# A minibinder against methylmalonyl-CoA/ethylmalonyl-CoA epimerase

The target was methylmalonyl-CoA/ethylmalonyl-CoA epimerase.

Target sequence: MSGTALLRLHHVGYAVKTIEPMAEAYVQRYGYELSTGIIHDQLQTAFVQFLKLAEDSAYLEFVAPDGQGSTLTTAARKSGGLNHLCYTVGPLEETIAALGEGGMRLISEPKAAVAFNGRRICWLVGDDPLPIELVERRNDNDRCEPGL

Starting binder: GREELLKEFLEYLADYIKFLKFVLKEAKKLPEFDEYAKDAEGFIKNTRKLAEEIKGKDEELLKGMFKKAKIQIGDTIEFLSEVAEKVREALAQ

Predicted starting complex, target first:
């Protein structure tokens, strides 16, 4: 019940065809800083990279297909766009349960994520237009900074 | 129950693979559509992998995975149907 009151936006996932040129464009156009290098998320069949404006608390995460037949292949063919929202949460299982009562369903079991220094993540879908990712905070002040 | 949901999900994936094989055959007719043929090959491979993966999942996870699959596959069917139509148009020239 109270777990959902502790959600904080971590990033907006943004699908692109190829990360490098779009990341460079966002650095030049909008003043983004590259927060990570490019990370290969084999489980999502994606390459990912995090960017952030210095004054923002949330990241932009570019995601691109890691090959043909990726979960992102069709989106990339259709010029990309908004892909998902990610929130940091306190108690992961309690938040999953609360969201489940609201109609959201897990599409993956919680598992440790290298991009978040071993913090657990999971994904949910519901009647929302976008899938939802959750990242477990280690303490109340944890911003779940992405790595490498 | 779980068994009926799994059967429905597997049948949905099998029907999707039949569609993808149709797209692969059509796209191979013209070289300018070769990238879409490669996409279809990748989708077939990954859909077979998903069909094996779901056999071990509990009912609640199957519900979520099936919901996600319907959205993703629906988008891809819509897109690749347009590709197949474009192949037909190009052959009619």
């Amino acid at each position: 019940m109270s777990g959902t009151a502790l959600l904080r936006l971590h990033h907006v996932g943004y699908a692109v065809k190829t990360i490098e040129p779009m990341a460079e464009a966002y650095v030049q156009r909008y003043g983004y800083e590259l927060s990570t290098g490019i990370i290969h998320d084999q489980l999502q069949t994606a390459f990912v990279q995090f960017l952030k404006l210095a004054e923002d608390s949330a990241y932009l995460e570019f995601v691109a297909p890691d090959g043909q037949g990726s979960t992102l292949t069709t989106a990339a063919r259709k010029s990309g766009g908004l892909n998902h929202l990610c929130y940091t949460v306190g108690p992961l299982e309690e938040t999953i349960a609360a969201l489940g009562e609201g109609g959201m369903r897990l599409i993956s079991e919680p598992k440790a994520a290298v991009a978040f220094n071993g913090r657990r993540i999971c994904w949910l879908v519901g009647d929302d237009p976008l899938p939802i990712e959750l990242v477990e905070r280690r303490n109340d002040n944890d911003r779940c900074e992405p790595g490498l | 129950g779980r068994e009926e949901l799994l059967k429905e999900f597997l049948e949905y994936l099998a029907d999707y693979i039949k569609f993808l094989k149709f797209v692969l055959k059509e796209a191979k007719k013209l070289p300018e559509f070769d990238e879409y043929a490669k996409d279809a090959e990748g989708f077939i491979k990954n859909t077979r992998k998903l069909a094996e993966e779901i056999k071990g999942k509990d009912e609640e996870l199957l519900k979520g995975m099936f919901k996600k699959a319907k959205i993703q596959i629906g988008d891809t069917i819509e897109f690749l149907s347009e590709v197949a139509e474009k192949v037909r148009e190009a052959l009619a020239q």

All structures and outcomes described here were computed predictions, and none was measured at the bench.

## Helices 2 and 3 of the binder

Trial 1 combined F43L, L61I, K67H and D75N. The binder's Phe43 had rested on the target's Gly69 and Thr73, Leu61 on the stretch from Leu106 to Glu109, and Lys67 on Val125 and Gly126, while Asp75 grazed Thr74. The set was predicted to be strongly deleterious, and the binder could not be placed reliably. Leucine lacks phenylalanine's flat face and isoleucine branches closer to the backbone than leucine, so either may have spoiled the fit.

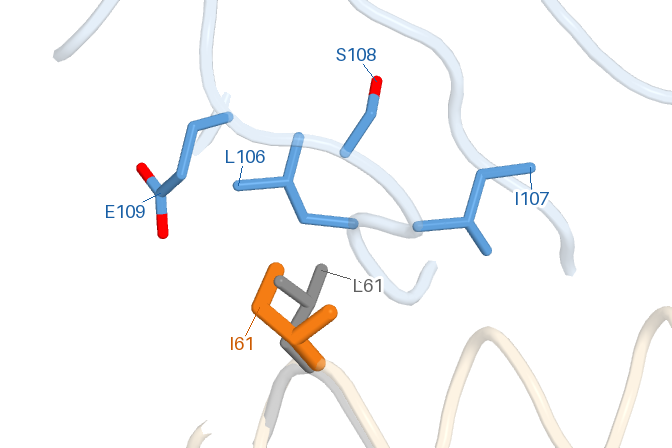
L61I beside target residues Leu106 to Glu109, with the old side chain gray, the new one orange and the target's residues blue. Each close-up shows one of several predicted models, with close polar atoms joined by dashes; the discussion ignores those that don't recur across predictions.

Trial 2 made F43S, N46Y, K67I and F79G. Besides altering binder positions 43 and 67, it removed Asn46, hydrogen-bonded to the backbone of the target's Gly69, and Phe79, which lay against the target's Thr74, Arg77 and Lys78. These replacements too were predicted to be strongly deleterious. No dependable arrangement emerged, plausibly because serine and glycine left the surface beneath both rings uncovered.

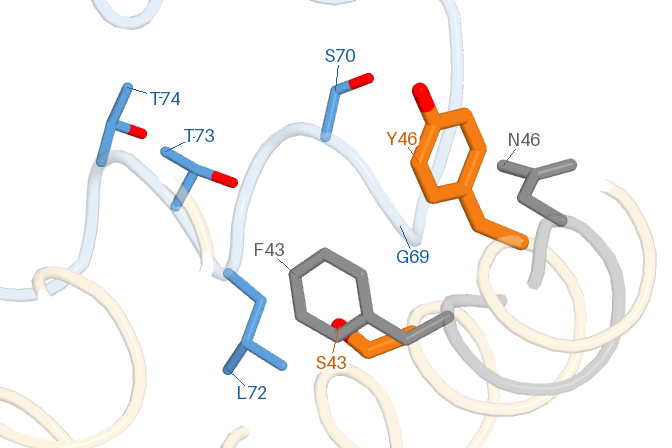
F43S and N46Y near the target's Gly69, Ser70, Thr73 and Thr74.

## Around the target's Gln68 and Arg77

Trial 3 paired E35Q with E60S. The binder's Glu35 had hydrogen-bonded to the target's Gln68 and formed a salt bridge with Arg77, and Glu60 had formed one with Arg105. Neutralizing both was predicted to be highly deleterious. Gln35 still hydrogen-bonded to Arg77 but let go of Gln68, as did the binder's Asp39, and Ser60 merely brushed the target's Leu106. The loss of charge pairing with the arginines was a likely cause.

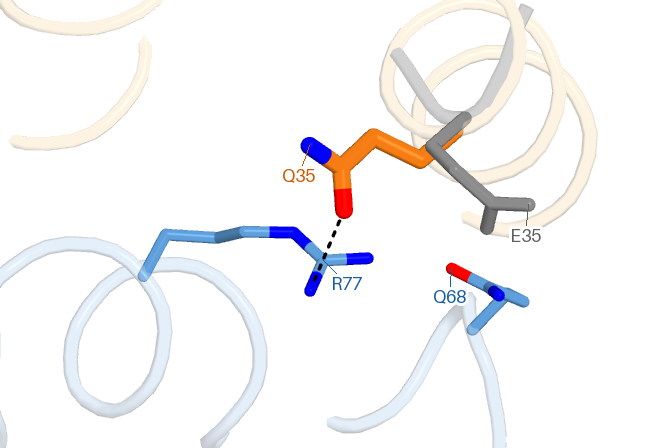
E35Q with the target's Gln68 and Arg77.

In trial 4 the replacements were E35M, Y36L, D39S and G42A. Like Glu35, the binder's Asp39 had engaged the target's Gln68 by a hydrogen bond and Arg77 by a salt bridge, and it also leaned on Thr73. Tyr36 had only skimmed Arg77, and Gly42 had skimmed Gln68 and Gly69. The prediction was severely deleterious, with no trustworthy binding position. Neither methionine nor serine could offer Arg77 a negative charge, which may explain the result.

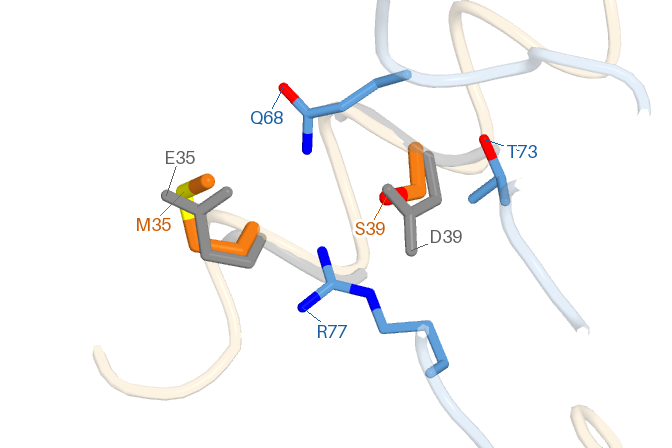
E35M and D39S, laid onto the earlier design's pose, near the target's Gln68, Thr73 and Arg77.

Trial 5 made K38T and D39Q, changing the binder's lysine that lay against the target's Gln68 and the aspartate that bridged to Arg77. The pair was predicted to be strongly deleterious, and the binder's placement became uncertain. Glutamine is longer than aspartate and uncharged, while threonine is short and less suited to a helix, so either could have disturbed this polar cluster.

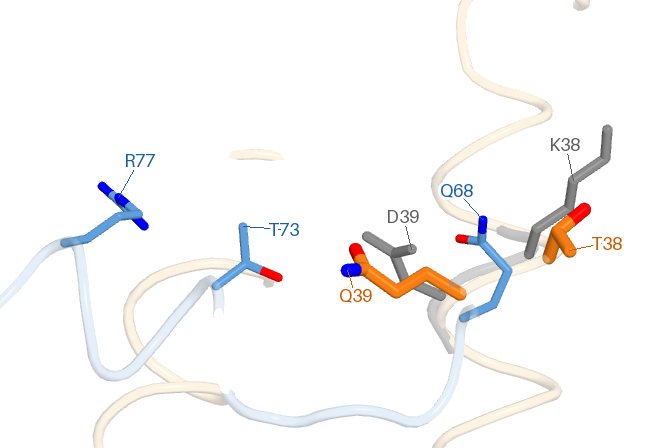
D39Q and K38T near the target's Gln68, Thr73 and Arg77.

Trial 6 joined K63R to F79M. The binder's Lys63 had pressed against the target's Arg105 despite their like charges, and Phe79 had covered Thr74, Arg77 and Lys78. This was predicted to be deleterious, though less so than the earlier trials. Arg63 preserved the like-charge contact, and Met79 held Thr74 and Arg77 but lost Lys78. The binder's Tyr36 settled against Arg77, while Glu35 lost its backbone hydrogen bond to Gln68. A flexible thioether may have covered the patch less well than a ring.

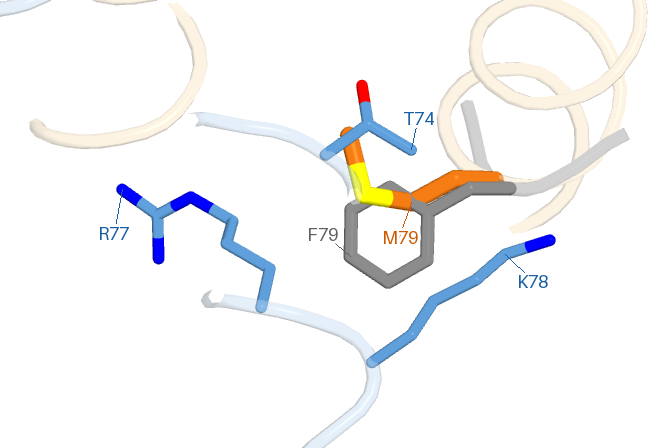
F79M with the target's Thr74, Arg77 and Lys78.

## The target's Arg105 and other contacts along the helices

Trial 7 introduced E60W, G64V, K67F and K68Y. The binder's Glu60 had paired with the target's Arg105, Gly64 had sat lightly over Arg105 to Ile107 and Val125, Lys67 had touched Val125 and Gly126, and Lys68 had touched Ile107. Together they were predicted to be severely deleterious, leaving no credible model of the complex. A salt bridge was necessarily forfeited, and valine may have crowded a close approach that glycine allowed.

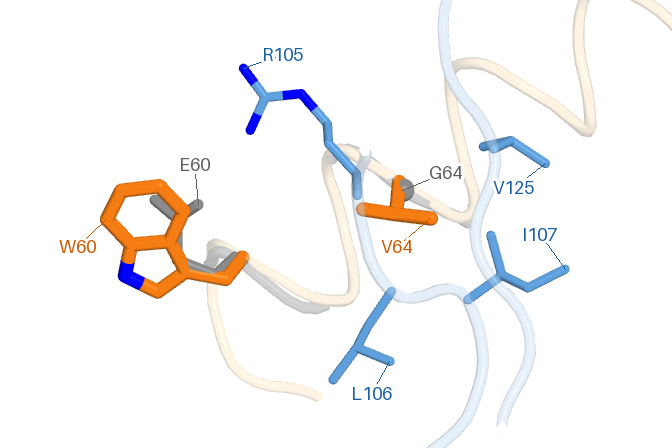
E60W and G64V, laid onto the earlier design's pose, near the target's Arg105, Leu106, Ile107 and Val125.

Trial 8 combined G42A, at the binder glycine skimming the target's Gln68 and Gly69, with K63R, at the lysine beside Arg105. The outcome was predicted to be plainly deleterious. Arg63 again met a like charge. Ala42 now pressed on Gln68, but the binder's Lys38 lost that residue, Glu35 lost its backbone hydrogen bond to it, and Asp39 left Thr73. The added methyl group may have nudged helix 2 aside, although trial 6 had lost the same hydrogen bond and also contained K63R.

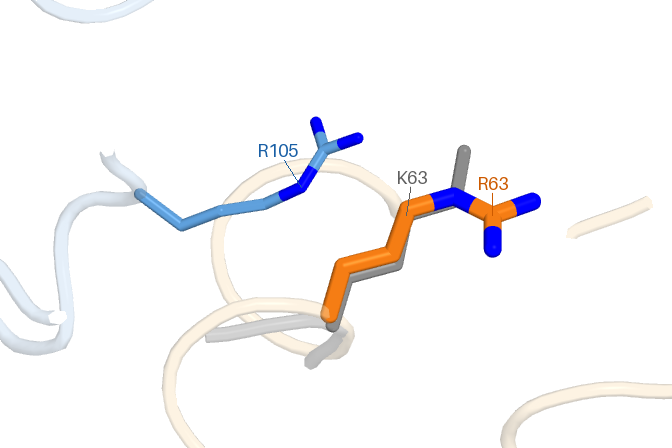
K63R beside the target's Arg105.

Trial 9 made D39H, K68R, Q72M and F79L. The binder's Gln72 had lain against the target's Thr71 and hydrogen-bonded to its backbone. Asp39 had held Gln68, Thr73 and Arg77, Lys68 had met Ile107, and Phe79 had spanned Thr74, Arg77 and Lys78. A strongly deleterious effect was predicted, and the binder found no reliable seat. Losing both an acid and a ring beside Arg77 was one possible reason.

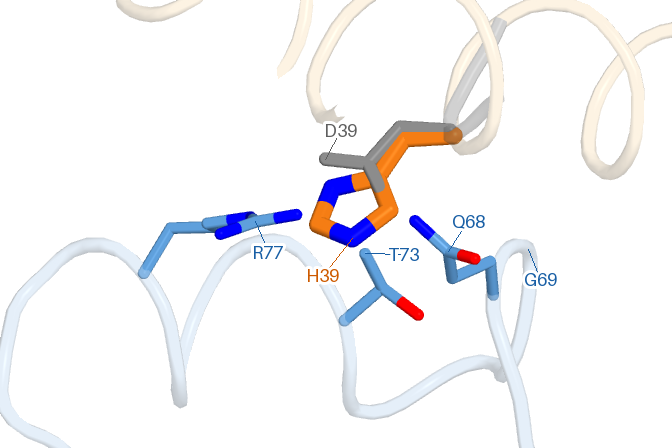
D39H, laid onto the earlier design's pose, near the target's Gln68, Gly69, Thr73 and Arg77.

## The target's Ile107 and Thr71

Trial 10 paired K68Y with A69Y. The binder's Lys68 had rested on the target's Ile107, whereas Ala69 had no lasting contact. The pair was predicted to be beneficial, and this design became the incumbent, the one on which further replacements were made. Tyr68 kept Ile107 and reached Pro131, Tyr69 made no lasting contact, and the binder's Lys67 came near the like charge of Arg105. An aromatic ring suits such nonpolar side chains, making Tyr68 the likelier contributor, though it was never tested alone and had not rescued trial 7.

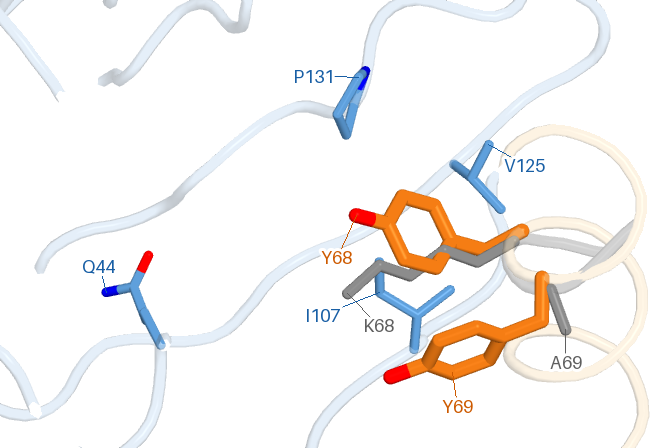
K68Y and A69Y with the target's Gln44, Ile107, Val125 and Pro131.

Trial 11 added K25A, D58P, Q72L and D75E. In the incumbent, Lys25 on helix 1 and Asp58 in a loop had no persistent target contacts, Gln72 now only grazed the target's Thr71, and Asp75 grazed Thr74. This set was predicted to be beneficial, and all four were carried forward. Leu72 packed against Thr71, Pro58 brushed Glu109, Glu75 stayed marginal and Ala25 stayed clear of the target. The binder's Lys57 lost a salt bridge with Glu109. Leucine may have suited the threonine's methyl group, and proline may have stiffened the loop, but their effects could not be separated.

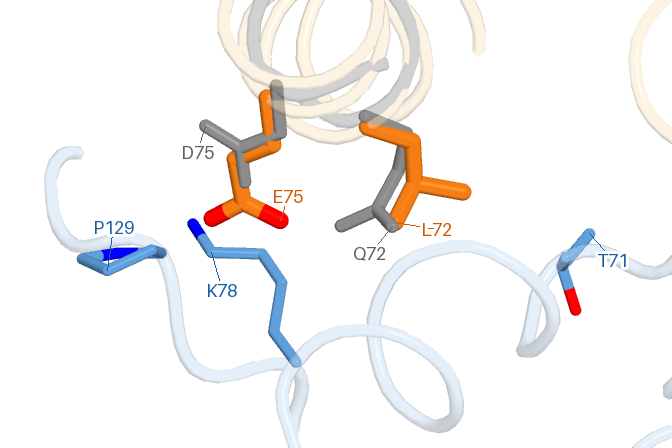
Q72L and D75E with the target's Thr71, Lys78 and Pro129.

## The target's Gln68 to Arg77 and Leu106 to Pro131

Trial 12 made E35D, K38L, D39Q and L72V. The incumbent's Glu35, Lys38 and Asp39 had all contacted the target's Gln68, with Asp39 also holding Thr73 and Arg77, and Leu72 had covered Thr71. The combination was predicted to be highly deleterious. Asp35 scarcely reached Gln68 or Arg77, and Val72 scarcely reached Thr71, though Leu38 kept Gln68. Gln39 retained Thr73 and hydrogen-bonded to Thr74 and Arg77, but without the salt bridge or the bond to Gln68. The binder's Asn46 gained packing on Gly69, while Tyr68 lost a contact with Val125. Reach and charge both appeared to matter.

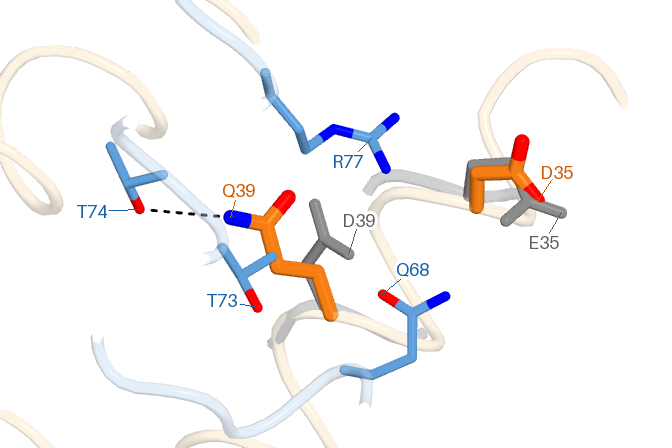
D39Q and E35D with the target's Gln68, Thr73, Thr74 and Arg77.

Trial 13 combined E35Q, F43G, L61E and M65L. The binder's Glu35 had bonded to the target's Gln68, Phe43 had covered Gly69 and Thr73, Leu61 had lain along Leu106 to Glu109, and Met65 had touched Ile107. These replacements were predicted to be severely deleterious, and no convincing complex formed. Glycine removed a ring, and glutamate put a charge by nonpolar residues and the target's own Glu109, both plausible liabilities.

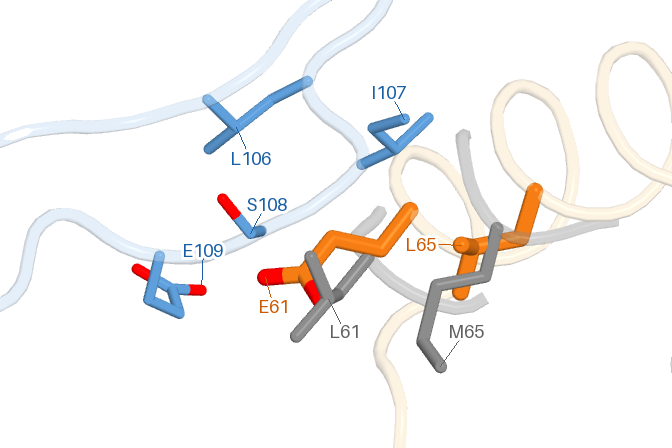
L61E and M65L near target residues Leu106 to Glu109.

Trial 14 made F43Y, P58K, L72Q and F79E. The binder's Phe43 had faced the target's Gly69 and Thr73, Pro58 had brushed Glu109, Leu72 had rested on Thr71, and Phe79 on Thr74, Arg77 and Lys78. Again the prediction was strongly deleterious. Tyr43 kept the old contacts, Lys58 had no steady ones, and Gln72 hardly met Thr71. Glu79 gained a hydrogen bond to Thr74 and a salt bridge with Arg77 but lost Lys78. Meanwhile the binder's Glu35 lost its backbone bond to Gln68, and Asp39 released Gln68 and Thr73. The new polar contacts apparently did not repay these losses.

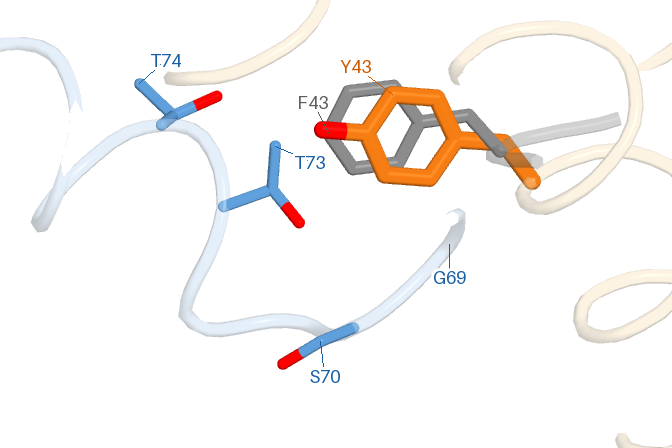
F43Y with the target's Gly69, Ser70, Thr73 and Thr74.

Trial 15 paired Y68L with E75S. The binder's Tyr68 had spanned the target's Ile107, Val125 and Pro131, whereas Glu75 had only grazed Thr74. The pair was predicted to be strongly deleterious, and the binder's position was left unresolved. Since lysine had been tolerated at position 68, a ring was not essential, but leucine may have had too little reach. Serine could also have weakened the helix.

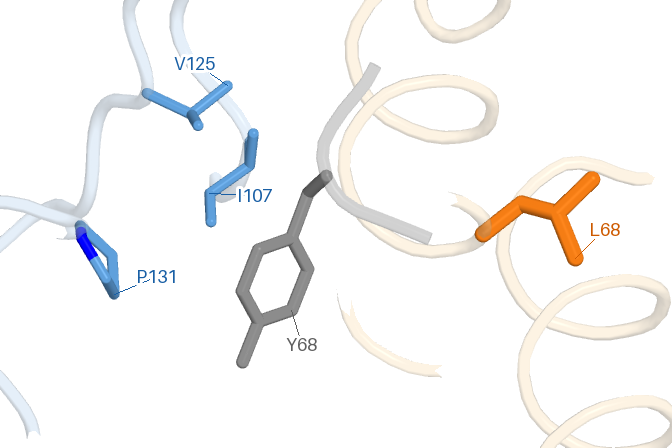
Y68L, laid onto the earlier design's pose, near the target's Ile107, Val125 and Pro131.

## What the target asked of a binder

The best design came from trial 11 and carried K25A, D58P, K68Y, A69Y, Q72L and D75E. It was predicted to be far better than the start, with a confidently modelled interface.

Final binder: GREELLKEFLEYLADYIKFLKFVLAEAKKLPEFDEYAKDAEGFIKNTRKLAEEIKGKPEELLKGMFKYYKILIGETIEFLSEVAEKVREALAQ

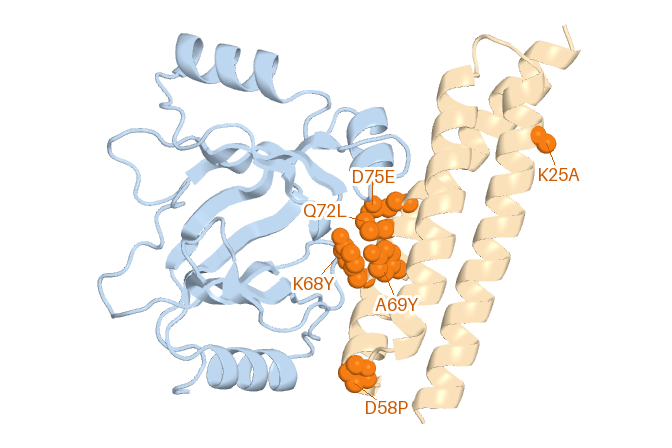
The whole final complex, with the target pale blue, the binder pale orange and the side chains that differ from the start as orange spheres.

Every trial made several replacements, so preferences at single positions remained inferences. On binder helix 2, the predictions favored Glu35, Lys38 and Asp39 around the target's Gln68, with Asp39 also pairing with Arg77. They favored keeping Gly42 small, Phe43 over Gly69 and Thr73, and Asn46 bonded to the Gly69 backbone.

On helix 3, they favored an acid at position 60 for the target's Arg105, and nonpolar Leu61 and Met65 with aromatic Tyr68 around Ile107. Further along, they favored Leu72 on Thr71 and Phe79 across Thr74, Arg77 and Lys78. The best design also set Lys67 against the target's Val125, Gly126 and Asp127, Ile71 against Pro129, and Thr76 in a hydrogen bond with Thr74.

The predictions disfavored designs that neutralized the acids at binder positions 35, 39 or 60, replaced either interface phenylalanine, enlarged Gly42 or Gly64, put arginine at 63, or shortened the side chains at 68 and 72.